# Nanobody mutations at the interface with NADP-reducing hydrogenase subunit B

Target, NADP-reducing hydrogenase subunit B from Bacillota: MRTLEDLNKLRDKLQAEISIRERKQEITVNVSMGTCGIAAGARETMKTLIEEISSKNIKDIALTQTGCLGACQQEPLVQIQKGGEKVTYINVDQEKARQIVNRHLLEGKVIEQWTKPEE

Starting nanobody (VHH): QVQLVETGGGLVQAGGSLRLSCAASGSTSGIAVMGWFRQAPGKEREFVATITIINGLRYYADSVKGRFTISRDNGKNMVYLQMHSLKPEDTAIYYCAADDSPTAIEEHEFAYWGQGTQVTVSS

Here is the predicted structure of the unmutated complex.
């Protein structure tokens, strides 16, 4: 054992490398936060997602925001991506956000009736 | 009383990398979220990234996703911002911020602020 400083430096380096690798493996949740989305409640949707994910202690999730996705009547949009699979939910209010966390993020079950129509 | 101290700023060429650190001290047991904001000359301070303390939920501005990674060290009350593929547009004073609510996401919702560290990206 050389020093506690040497061990701390090694730990910090390894933790950073693990975080980079885990980011590549994690679930990404994206919320549309353009003008239309914000007017339709996207900030409240975002805060509800944060609150529910935190209270359920769900790990390995990265949350992002984007601008307008071109479909104001469908906002707020919430997109969930893991690996190559992407699911887009439309008109996501606070209650839908809670259900998406509990069913999709925790149980892995897509809520098909709320997904964006194909076209 | 919470004190936040940023380190790691500096001058870097475009395309380069830099790592910022934020150390929290004082009465830190109530802190639920920590993160980074930045202010370019003549612009308002803008959100960059946050991380919740309990479960490590990371939240990124669209302009930095894929290039910046926020992380934390649970044992040291340390938060890091790893920046890759830096652009001249990333030039700003970077501020560490923290709050007792994990849902804090906008500037006015954060109770604690550091003094800032300068990041300059030359072309």
């Amino acid at each position: 054992m050389r020093t506690l400083e040497d061990l701390n430096k090694l730990r910090d380096k390894l933790q950073a490398e693990i975080s980079i690798r885990e980011r590549k493996q994690e679930i990404t949740v994206n919320v549309s936060m353009g003008t239309c989305g914000i007017a339709a409640g996207a900030r409240e949707t975002m805060k509800t997602l944060i609150e529910e994910i935190s209270s359920k202690n769900i790990k390995d999730i990265a949350l992002t925001q984007t601008g307008c996705l071109g479909a104001c009547q469908q906002e707020p949009l919430v997109q969930i991506q893991k690996g190559g699979e992407k699911v887009t939910y439309i008109n996501v209010d606070q209650e839908k956000a809670r259900q998406i966390v509990n069913r999709h993020l925790l149980e892995g079950k897509v809520i098909e009736q709320w997904t964006k129509p194909e076209e | 009383q919470v004190q936040l101290v940023e380190t790691g700023g500096g001058l870097v060429q475009a395309g380069g990398s830099l790592r910022l650190s934020c150390a929290a001290s004082g009465s830190t047991s109530g802190i639920a979220v920590m993160g980074w904001f930045r202010q370019a000359p003549g612009k308002e301070r803008e959100f960059v990234a946050t991380i919740t303390i309990i479960n490590g939920l990371r939240y990124y501005a669209d302009s930095v996703k894929g290039r910046f990674t926020i992380s934390r060290d649970n044992g040291k009350n340390m938060v890091y911002l790893q920046m890759h593929s830096l652009k001249p547009e990333d030039t700003a004073i970077y501020y560490c911020a923290a709050d007792d609510s994990p849902t804090a996401i906008e500037e006015h919702e954060f109770a604690y602020w550091g003094q800032g560290t300068q990041v300059t990206v030359s072309s």

The site comprised a target helix (R43 to S55), a short loop and an adjoining strand (I61 to T66). Nanobody CDR2 and nearby framework residues lay along the strand, with L57 and Y59 reaching between strand and helix, while CDR3 met the helix. Numbering is sequential along each chain and follows no antibody scheme.

All structures were computer models, and the effects on binding were predicted from them rather than measured. Each trial mutated the best design so far, termed the baseline.

## CDR2 along the strand and the helix end

Trial 1 combined L57W and R58N, and computed binding went down sharply. L57 had nestled among target I50, I53, I61 and L63, while R58 had formed a salt bridge with target E26 and a backbone hydrogen bond with target L63. The variant could not be placed reliably, so crowding by tryptophan and loss of the charge both remained possible causes.

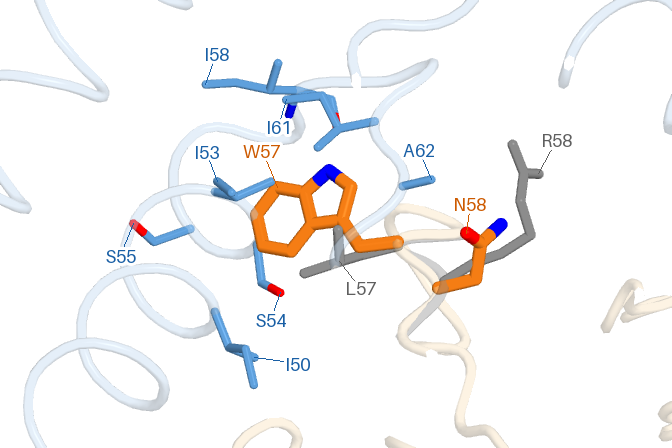
L57W and R58N overlaid on the baseline pose near target I50, I53 and I61, with old side chains gray, new ones orange and target residues blue. The close-ups each come from a single predicted structure, whose polar contacts are dashed; some don't hold up in repeat predictions, and the text doesn't count them.

With N55Y in trial 2, computed binding went down. Tyrosine still lay against target S54 and N57 but lacked asparagine's hydrogen bonds to the backbone of target I53 and I58. A small polar group probably suited this helix end better than a ring.

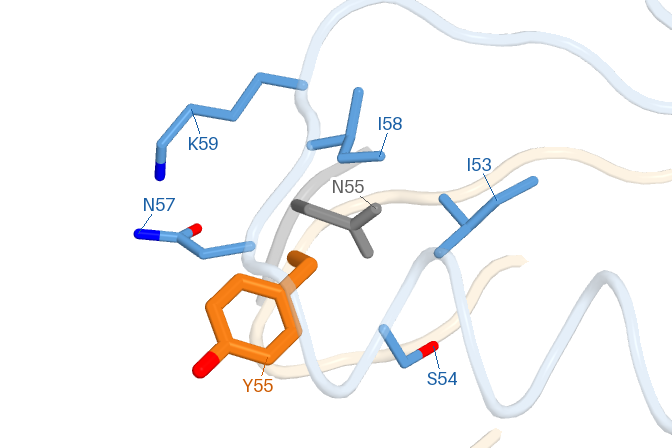
N55Y beside target I53, S54, N57 and I58.

T52Y, in trial 3, left computed binding about the same. Threonine had only grazed target I50 and S54. Tyrosine packed against target I50, but nanobody T103 lost its contact with that residue, so gain and loss may have cancelled.

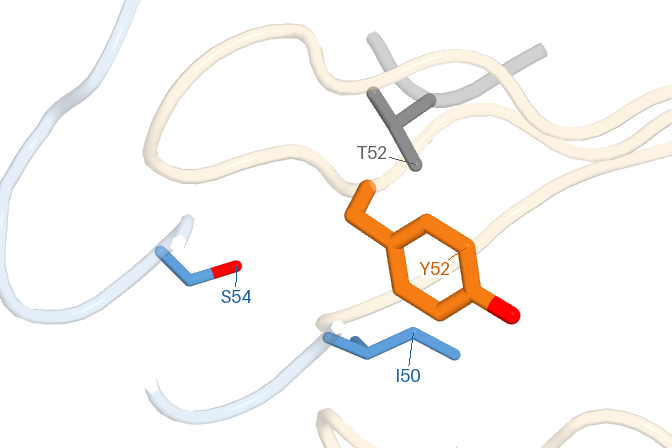
T52Y with target I50 and S54.

Trial 4 paired N55D with Y59G, and computed binding went far down, with no dependable pose. Y59 had contacted target M46, L63, T64 and Q65 and hydrogen-bonded to the last. Removing its ring was a plausible cause, although the new charge at position 55 could not be excluded.

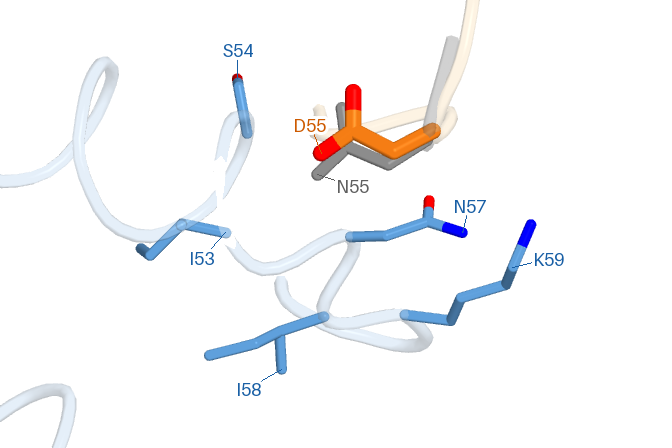
N55D overlaid on the baseline pose near target I53, S54 and N57.

## CDR2 and CDR3 across the helix face

In trial 5, Y59F and T103G brought computed binding down. Phenylalanine kept the ring's packing but lost the hydrogen bond to target Q65. Glycine scarcely reached target K47, I50 and E51, where T103 had rested. Either loss could have outweighed a new contact between nanobody P102 and target S54.

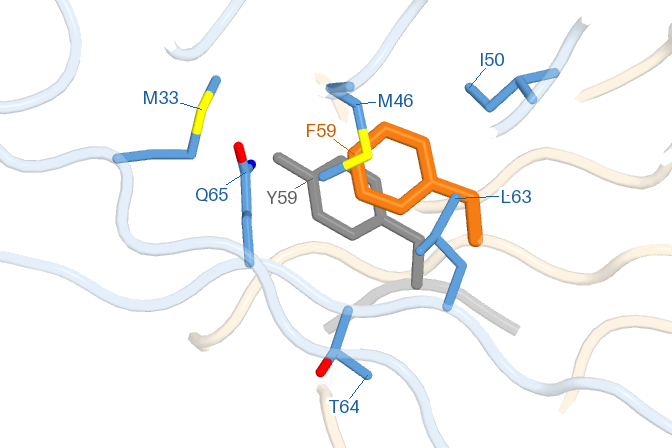
Y59F among target M46, L63, T64 and Q65.

Trial 6 introduced T52A and T103Q, and computed binding went down steeply. T52 had been peripheral, whereas T103 had sat directly on the target helix, where the longer glutamine may not have fitted. No reliable pose was available to check this.

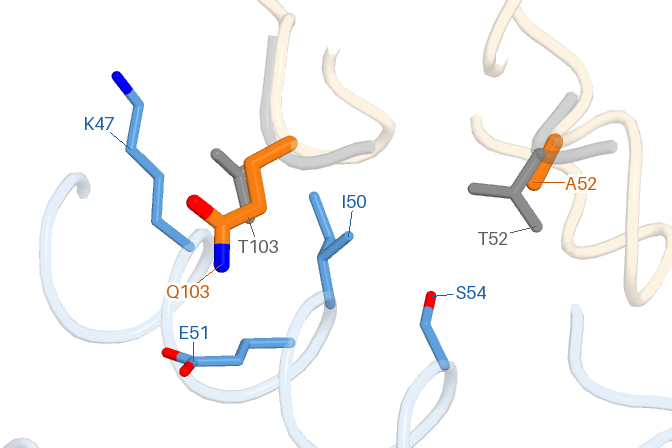
T103Q and T52A with target K47, I50, E51 and S54.

After T52I and R58K in trial 7, computed binding held roughly steady. Lysine preserved the salt bridge to target E26 and the backbone bond to target L63, and isoleucine remained marginal. Nanobody N55 lost its contacts with target N57 and I58, and T103 its contact with target I50, at no evident net cost.

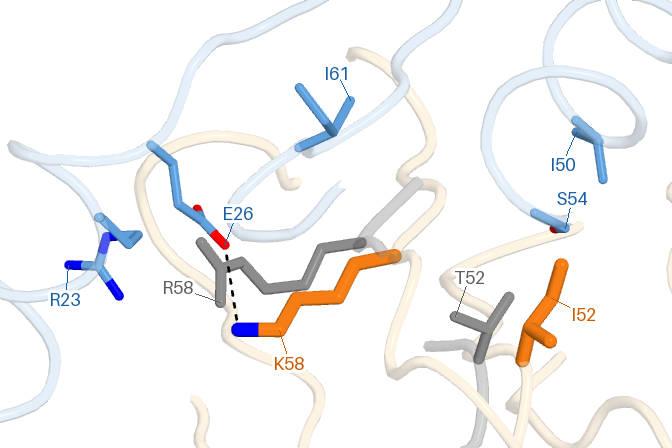
R58K and T52I with target E26, I50, S54 and I61.

I54Y and E106W made up trial 8, in which computed binding went down. Y54 gained packing on target N57, and W106 lay against target R43 and K47 without glutamate's salt bridge to R43. Nanobody L57 also lost contact with target L63, and T103 exchanged packing on target K47 for a backbone hydrogen bond. The added aromatic surface apparently did not offset the losses.

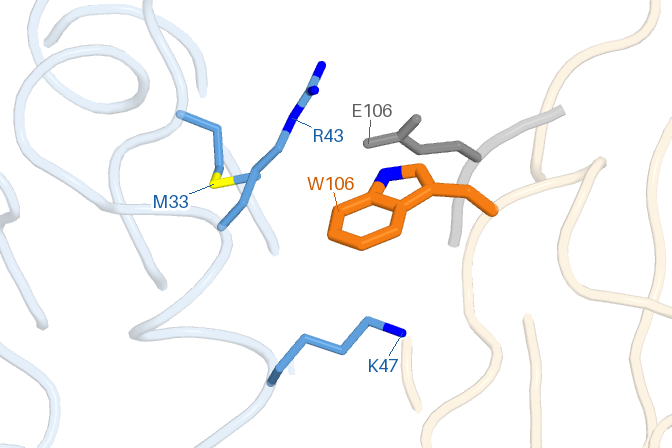
E106W near target M33, R43 and K47.

## The CDR2 core and its rim

Trial 9 tested L57G with Y59E, and computed binding went down greatly. No trustworthy pose emerged. The mutations removed the leucine side chain and put a charge where the ring had met target M46 and L63, both plausibly costly on a nonpolar surface.

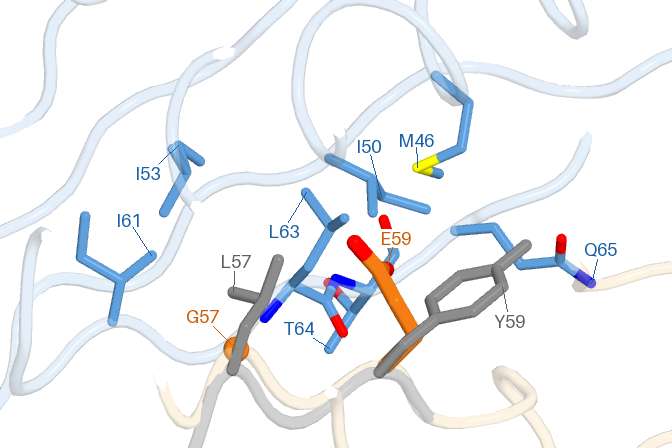
Y59E and L57G overlaid on the baseline pose near target M46, I50, I53 and L63.

T52V alone, in trial 10, made little difference to computed binding. Valine, similar to threonine in shape, likewise only brushed target I50 and S54, suggesting that the hydroxyl contributed little.

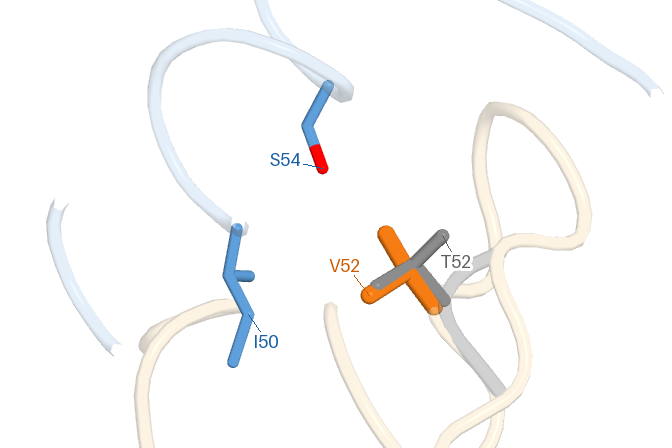
T52V beside target I50 and S54.

With T52L in trial 11, computed binding again stayed about level. The longer side chain still hardly engaged target I50 and S54. Nanobody N55 lost its packing on target S54 and N57 and its bond to target I58, which suggested that these contacts were dispensable.

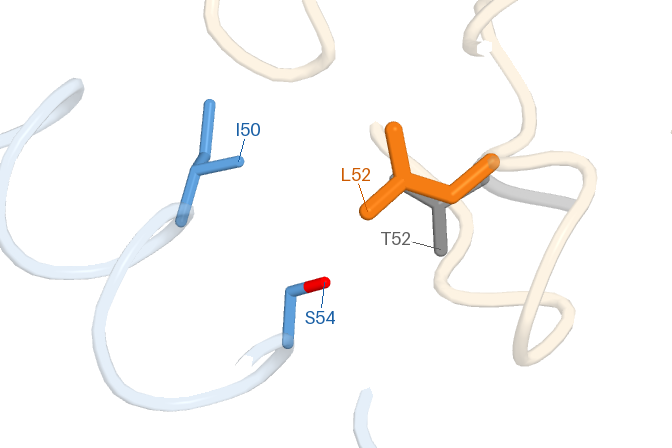
T52L near target I50 and S54.

Trial 12, G56A, left computed binding essentially unchanged. Glycine had skimmed target I61, and alanine made no persistent target contact, so the methyl group seemed neither to help nor to obstruct.

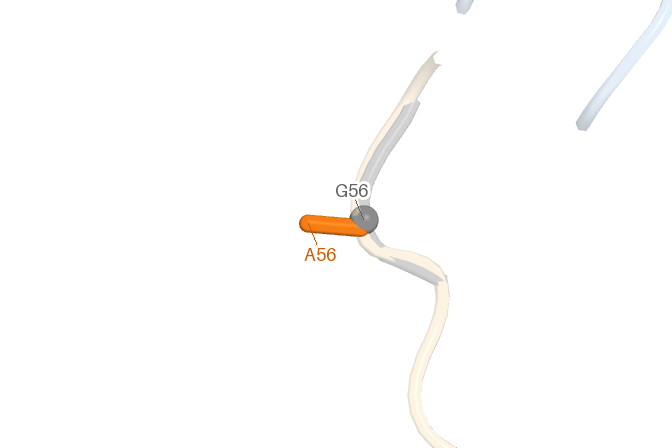
G56A, with no target residue close enough to be drawn.

## The two ends of the target helix

Trial 13 joined I54T with N55F, and computed binding went down. Threonine gave up isoleucine's faint contacts with target N57 and K59. Phenylalanine, like tyrosine earlier, rested on target S54 and N57 without bonding to the target backbone, making position 55 the likelier cause.

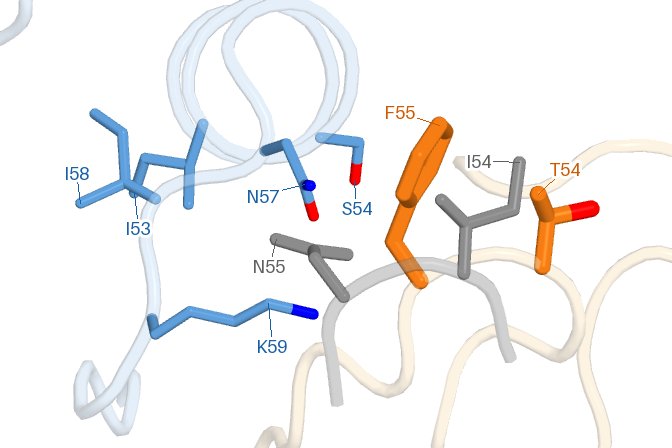
N55F and I54T with target S54, N57, I58 and K59.

Trial 14 combined N55D and E106D, and computed binding went up, so both entered the baseline. D55 hydrogen-bonded to target S54 instead of the backbone of target I53 and I58, while the shorter D106 retained the packing and salt bridge with target R43. Neither mutation could be credited alone, but the tolerance of D55 pointed to Y59G as the main liability in trial 4.

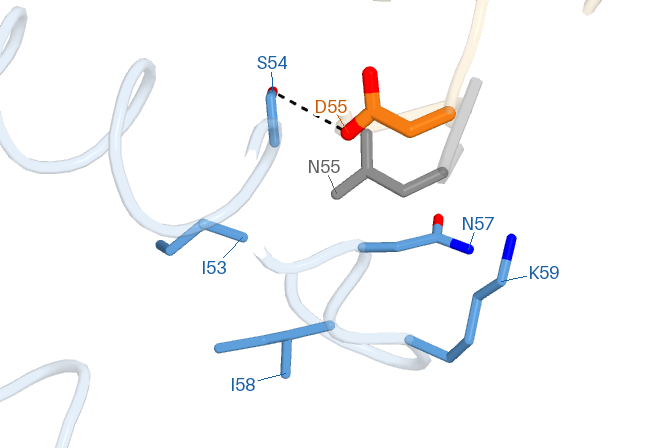
N55D beside target I53, S54 and I58.

## The strand edge and neighboring loops

In trial 15, T52D and L57P sent computed binding far down, leaving the pose uncertain. Proline would have reduced leucine's reach toward target I50, I53, I61 and L63 and might have distorted the backbone. Aspartate would also have placed a charge near the nonpolar target I50.

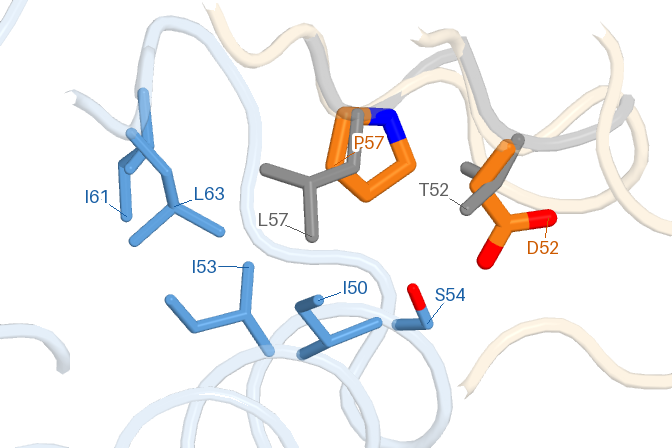
L57P and T52D overlaid on the baseline pose near target I50, I53, I61 and L63.

R58P and P102L followed in trial 16, and computed binding went down sharply. R58 had paired with target E26, whereas P102 had only a glancing contact with target I50. Exchanging prolines could have reshaped either loop, but without a credible pose the contacts offered no explanation.

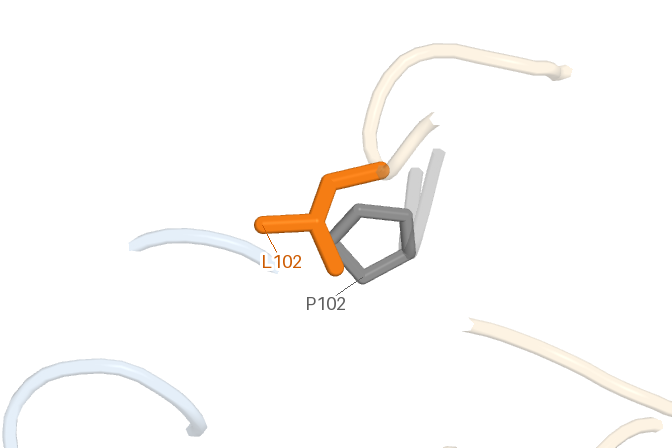
P102L overlaid on the baseline pose, with no target residue close enough to be drawn.

With I54R and P102S in trial 17, computed binding went up, and both were carried forward. Arginine hydrogen-bonded to the backbone of target S54, whereas the baseline's isoleucine had made no steady contact. A positive donor generally suits the exposed carbonyls at a helix's C-terminal end. S102 remained as marginal to target I50 as proline had been, although its contribution was not isolated.

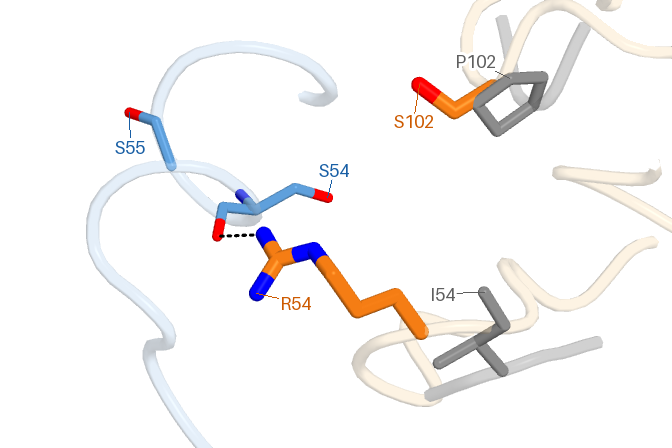
I54R and P102S with target S54 and S55.

Trial 18 made R58P alone, and computed binding went up, so the mutation was kept. Proline lost the salt bridge to target E26 but packed against target A62 and preserved the backbone bond to target L63. Its rigidity may have steadied the strand pairing. This implicated P102L in trial 16, although the baseline had since changed.

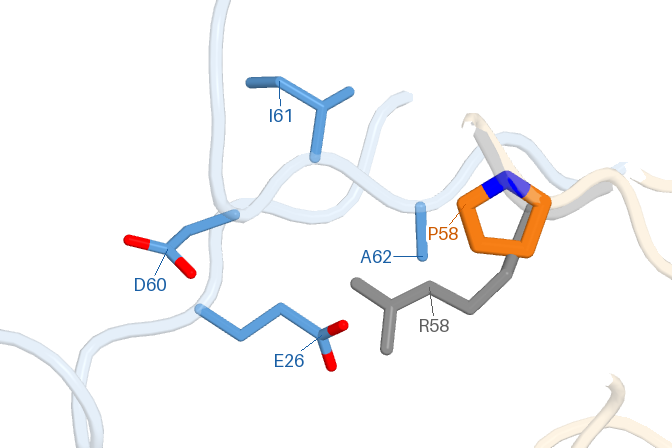
R58P near target E26, I61 and A62.

## The complete interface

The best design carried I54R, N55D, R58P, P102S and E106D. Its computed binding was far above that of the starting nanobody, and its interface was confidently predicted.

Final nanobody: QVQLVETGGGLVQAGGSLRLSCAASGSTSGIAVMGWFRQAPGKEREFVATITIRDGLPYYADSVKGRFTISRDNGKNMVYLQMHSLKPEDTAIYYCAADDSSTAIDEHEFAYWGQGTQVTVSS

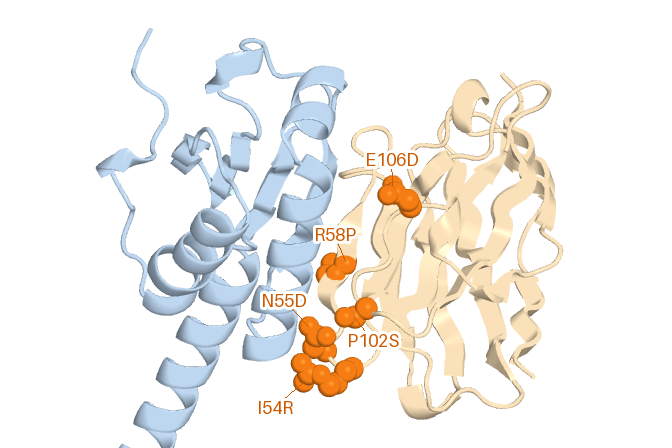
The final complex, with the target pale blue, the nanobody pale orange and side chains that differ from the start as orange spheres.

The predictions favored a core of leucine at nanobody position 57 and an aromatic ring, with tyrosine retained, at 59, covering the nonpolar surface between helix and strand. Backbone bonds from P58, Y60 and D62 secured the target strand at L63 and Q65, and proline was preferred to arginine at 58. Along the helix, the favored design had arginine at 54 and a small polar residue at 55 facing target S54, compact T103 and nonpolar I105 for packing, and acids at 106 and 109 opposite target R43 and K47.

Nanobody position 52 tolerated several uncharged side chains without benefit, as 56 did alanine. The predictions disfavored aromatic residues at 55. On the weaker evidence of paired mutations, they also argued against replacing L57 or T103, removing the ring at 59 or the acid at 106, and placing leucine at 102.